# Varying a minibinder against a glutaredoxin

An arginine stands out from one helix of this gammaproteobacterial glutaredoxin, offering a binder both a charged tip to pair with and a long stem to lie against. Nearby are an aromatic patch and a stretch rich in acidic residues.

The target: MTDSDNNNAPAAGIVMYESNWCGFCRAARRLLQSKGWEYESRMVDGDAALRSEMQERSGRTSVPQIFFGDQHIGGFDDMAALESDGELDDAYASIK

The starting binder, 88 residues long: DEDDAVDETADSPVEFVSYLGKLAMRQLRRARGGATRLLNRKMRKIFELIRVIKKAEGKLSDKEMDRLIDRLADLVIELIKAIRAKKQ

The two are predicted to dock like this:
């Protein structure tokens, strides 16, 4: 049985890899909050496995890294650009 | 570049708010149809708050500084959303 056939949009389809002392992570959180979207936080501080996971999924070494489902959104600058372009809501709707 | 992941926040709130101001200005420059009076007003408020934060460095508690930085983030998000709305 696969849960991927669920037609309801999952509330926790967004993942953000972040750190405690990260200003852009705070900004990204506030943008997601302003949209009313919940997300799963993955703190990479002192966690080599999570940092490796982020780097393998994103191809990047910096935080934040934001994923809508399997779609790599990028960091705050990337997410902000999608919002200003009117594309972020469509990316959110695509999570399923 | 072994630790670039956290350099944006490494040294001070002042460095972060400067980076955030640069990001906001870049988004404003990307706005099709040019800057409007509304967008310019929002950008002016962002710069004014950055100036306040820089003058307040060393004079506020960490909690007070965090609230100013959160407010700045909100103003930048408002600018981004206003740019989106203008494109409609």

That arginine is target R30. The binder's helix 3 runs across it toward target S84, while helix 1 covers target F24, F76 and D77. All structures and outcomes here are computed, and none has been checked at the bench.

## 1. L23H

Binder L23, in helix 1, rests against target F76 and D77. With histidine there, the mutant underperforms the start in silico. H23 keeps both neighbours and adds a hydrogen bond to D77, which apparently does not make up for putting a polar ring beside the phenylalanine.

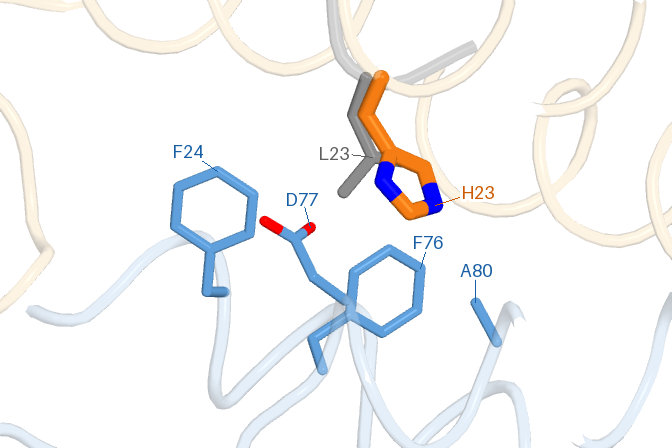
L23H beside target F24, F76, D77 and A80, with the old side chain gray, the new one orange and target residues blue. Only one of the repeated predictions is pictured each time, with dashes for its possible hydrogen bonds; some don't hold up in repeat predictions, and the text doesn't count them.

## 2. A5I/I83E

Binder A5, in the N-terminal loop, grazes target T61 and S62, and I83, in helix 3, leans on target S84. The pair underperforms badly in silico. I5 and E83 hardly reach the target, and binder K87 loses its salt bridge to target D85. A carboxylate is probably unwelcome beside that acidic stretch, though the loop change may contribute.

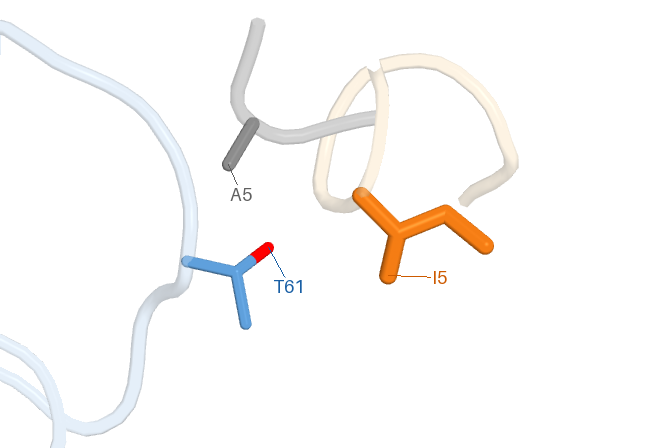
A5I near target T61, with the old binder laid onto the new pose.

## 3. A73Q/I77V

Midway along helix 3, binder A73 sits on target A27, and I77 on target R30 and L31. In silico, this mutant underperforms by a wide margin. Q73 adds contact with target R26 and a hydrogen bond to the backbone of target G23, while V77 keeps the same partners. Burying an amide may be costly, or valine may fill the space less well.

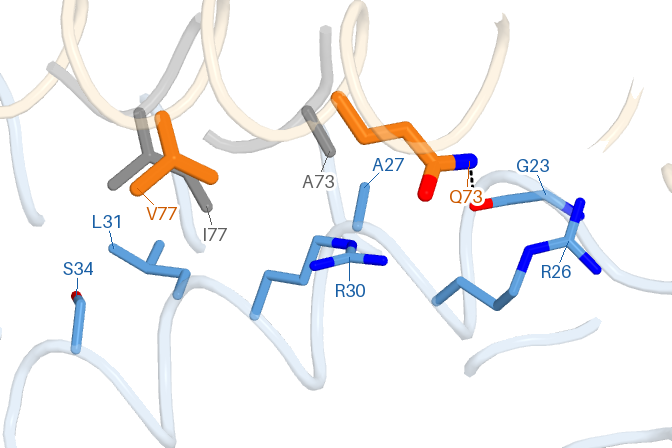
A73Q and I77V against target G23, R26, A27, R30, L31 and S34.

## 4. Y19K

Binder Y19, in helix 1, lies against target F24. The lysine mutant outperforms the start in silico and becomes the best design so far. K19 lies against the same ring, presumably through its methylenes. The contacts do not explain the gain, although positive charge may suit the acidic surface nearby.

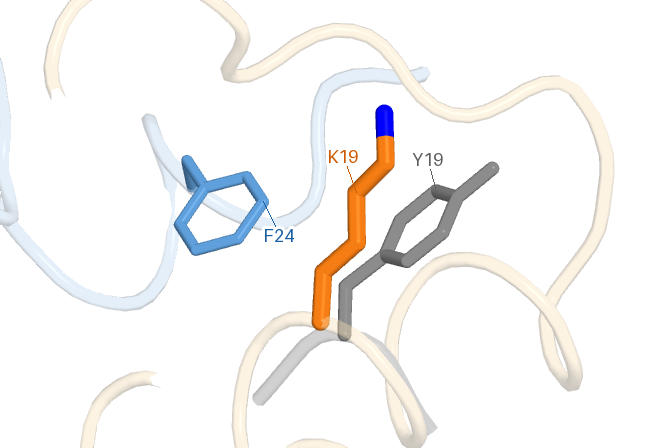
Y19K next to target F24.

## 5. A5L/R84K

Binder A5 now just brushes target D77. Binder R84, in helix 3, contacts target E83, S84 and G86 and forms salt bridges with E83 and D89, close to the like charge of target K35. Together the changes outperform the best design so far in silico, and both are carried forward.

K84 keeps all those partners, L5 only grazes target R51, and binder R26 loses its salt bridge to target D77. Nothing here accounts for the improvement or assigns it to either change.

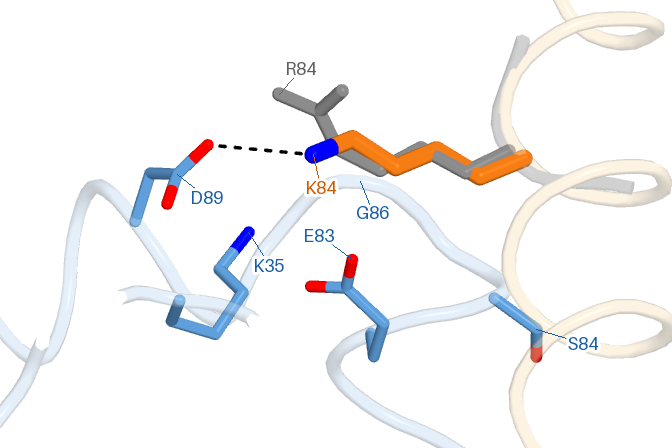
R84K among target K35, E83, S84, G86 and D89.

## 6. E8N/S12Y

In the binder's loop, E8 skims target S62 and S12 has no lasting partner. The result in silico is a tie with the best design so far, so neither change is kept. N8 now meets target F24 and Y12 meets target G23, but contacts from a presumably flexible loop may be worth little.

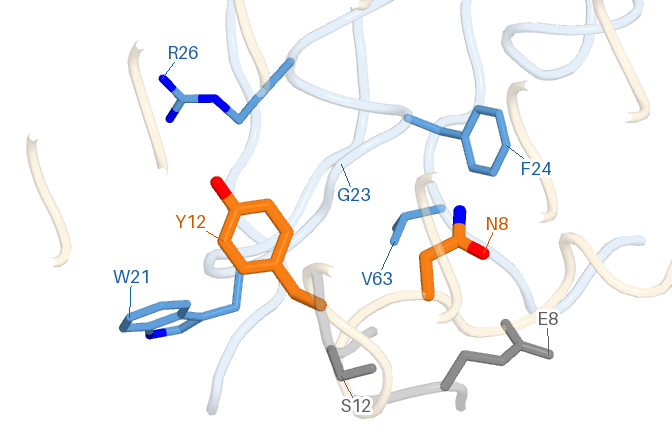
E8N and S12Y with target W21, G23, F24, R26 and V63, the old binder superposed on the new pose.

## 7. Q27W/K84H

Binder Q27, in helix 1, hydrogen-bonds to target S84, while binder K84 pairs with target E83 and D89. This combination underperforms in silico. W27 trades the hydrogen bond for contact with target A80, and H84 still touches target S84 and G86 but makes neither salt bridge. Either loss of polar pairing could be responsible.

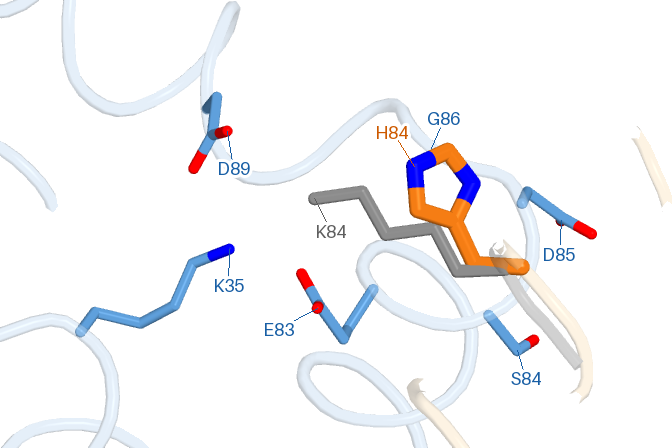
K84H with target K35, E83, S84, D85, G86 and D89.

## 8. E8Y/F16H

Binder E8 has only its glancing contact with target S62, whereas F16, in helix 1, covers target G23 and F24. The mutant underperforms heavily in silico. Y8 finds no stable partner, and H16 leaves F24 to touch target C22 and G23, hydrogen-bonding to the latter's backbone. Lost aromatic packing is the likelier cause, though it is not isolated.

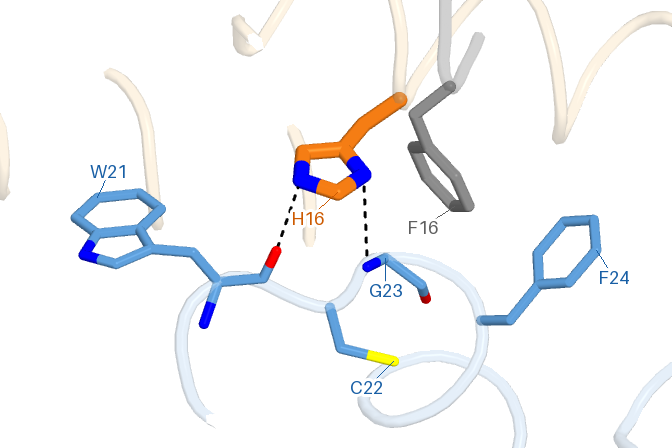
F16H beside target W21, C22, G23 and F24.

## 9. F16V/L23W

Both changes fall in helix 1, where binder F16 meets target G23 and F24, and L23 meets target F76 and D77. In silico, the pair underperforms. V16 retains only G23, while W23 spreads over target F24, F76 and A80 and hydrogen-bonds to D77. The binder shifts, and its D70 loses the salt bridge to target R30, suggesting that redistributing bulk here disturbs helix 3 too.

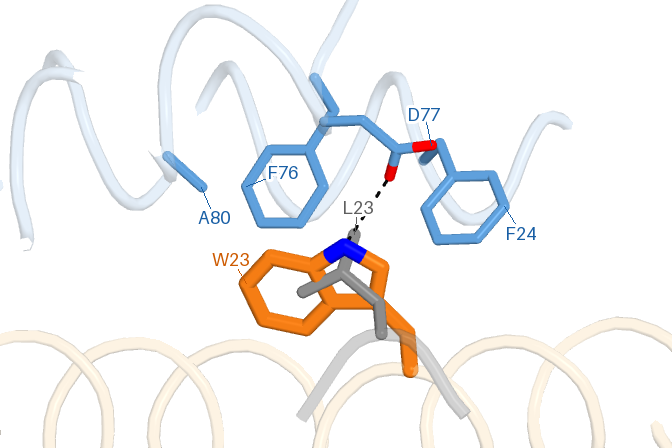
L23W against target F24, F76, D77 and A80.

## 10. K81I/K84R

Binder K81, in helix 3, hydrogen-bonds to both side chain and backbone of target S34, and K84 pairs with target E83 and D89. Changing both gives a mutant that greatly underperforms in silico. R84 preserves the lysine's contacts, but I81 scarcely reaches S34. Isoleucine's side chain cannot hydrogen-bond, a plausible cause, although restoring arginine may also undo an earlier gain.

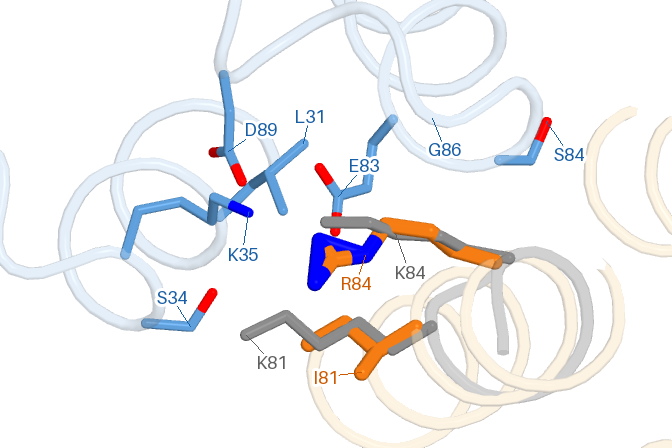
K81I and K84R with target L31, S34, K35, E83, S84, G86 and D89.

## 11. D11K/D70H

Binder D11, in the loop, makes no persistent contact, while D70, in helix 3, forms salt bridges with target R26 and R30. This mutant underperforms the best design so far in silico. K11 remains unengaged, and H70 touches both arginines without pairing with either. The missing carboxylate probably matters, even though binder D66 picks up a bridge to target R26.

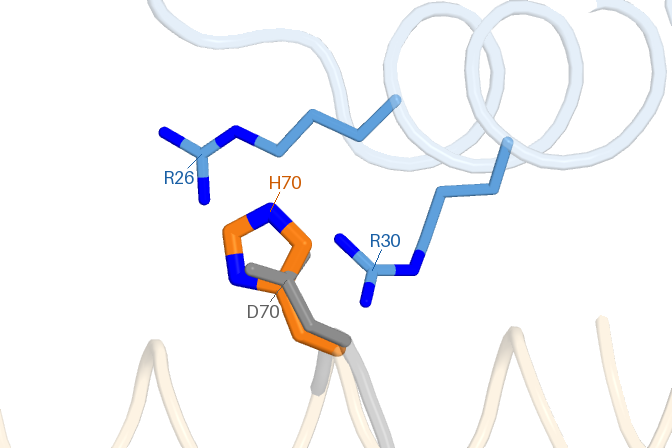
D70H beside target R26 and R30.

## 12. F16V/D70P

These changes replace binder F16, on target G23 and F24, and binder D70, on the two target arginines. The mutant underperforms severely in silico. It docks differently, with V16 on target F24 and D77, and P70 on target G23. Proline removes the charge and may distort helix 3, while valine gives helix 1 less surface to offer.

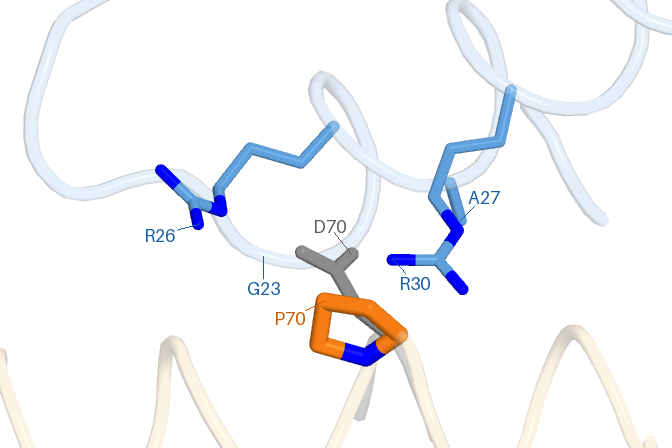
D70P with target G23, R26, A27 and R30, the old binder overlaid on the new pose.

## 13. D66A/A73I

In helix 3, binder D66 lies against target R26, and A73 against target A27. The mutant outperforms the best design so far in silico and takes its place. A66 largely lets go, while I73 spans target R26, A27 and R30. A larger hydrophobic side chain plausibly fits the arginine stems better, though the two changes are not tested separately.

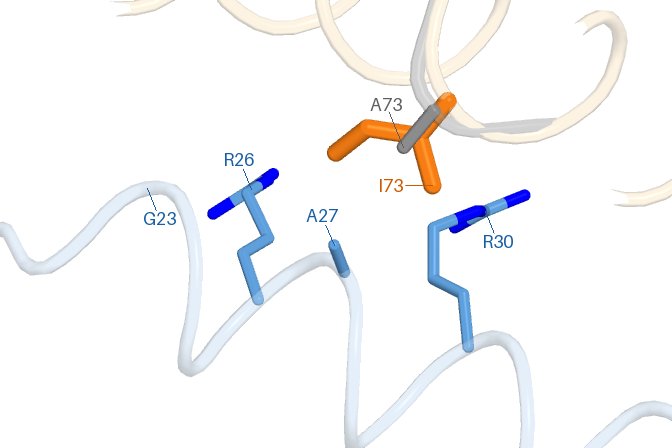
A73I against target G23, R26, A27 and R30.

## 14. L23N/I77Q

Binder L23 contacts target F76 and D77, and binder I77 contacts target R30 and L31. With amides at both, the design underperforms sharply in silico. No reliable binding arrangement emerges, so the new contacts cannot be read. Taking a hydrophobic contact from each helix may leave too little to seat the binder.

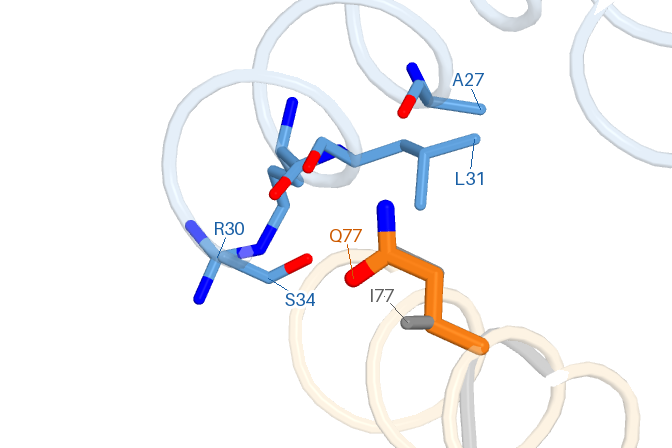
I77Q near target A27, R30, L31 and S34, with the mutant laid onto the earlier design's pose.

## 15. E8N/R26Y

Binder E8 now has no regular partner, and the binder's own R26, in helix 1, forms a salt bridge with target D77. Performance in silico is essentially unchanged, and the changes are not kept. Neither N8 nor Y26 engages the target steadily, so that bridge seems dispensable.

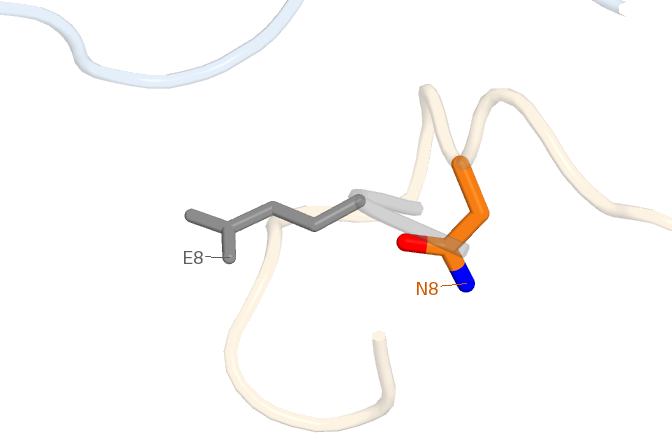
E8N, with the old binder laid onto the new pose and no target residue near enough to draw.

## 16. A66N/I83V

Binder A66 grazes target R26, and I83 rests on target S84. This mutant runs about level in silico with the best design so far, which stays. N66 remains marginal and V83 still reaches S84, so a smaller nonpolar side chain appears adequate there.

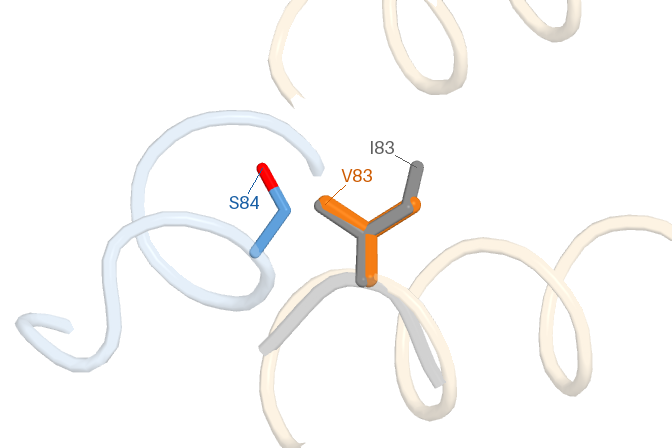
I83V next to target S84.

## The overall best design

The best design is mutant 13, which carries A5L/Y19K/D66A/A73I/R84K. It far outperforms the start in silico, and its interface is predicted with confidence.

Its sequence: DEDDLVDETADSPVEFVSKLGKLAMRQLRRARGGATRLLNRKMRKIFELIRVIKKAEGKLSDKEMARLIDRLIDLVIELIKAIKAKKQ

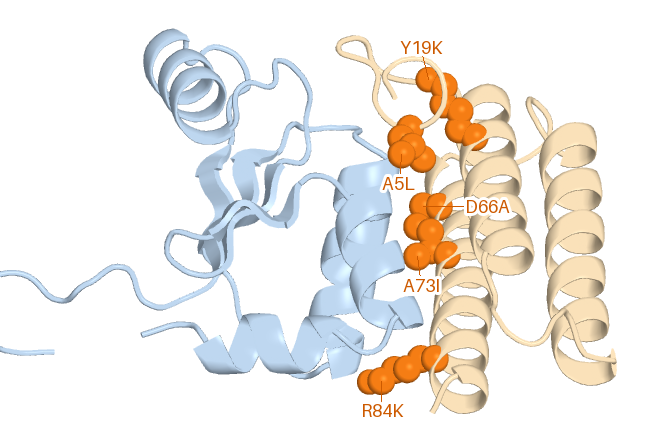
The whole final complex, target pale blue and binder pale orange, with side chains that differ from the start as orange spheres.

## What this target wants

Along binder helix 3, the predictions favor a carboxylate at 70 for target R26 and R30, followed by isoleucines at 73 and 77 over the arginine stems, A27 and L31. Further on, they favor lysine at 81 for target S34, a nonpolar residue at 83, and lysine at 84 for target E83 and D89. Binder D74, I80 and K87 also make contacts but are never varied.

On helix 1, they favor phenylalanine at 16 and lysine at 19 against target F24, leucine at 23 against target F76, and glutamine at 27 for target S84. Binder positions 26 and 66 look more tolerant, and extra loop contacts bring no evident benefit.

The predictions disfavor polar replacements at the hydrophobic positions, an acid at 83, and loss of the charged groups at 70, 81 and 84, though most of this evidence comes from paired changes. An added hydrogen bond is not enough: every mutant that gains one at 16, 23 or 73 underperforms in silico.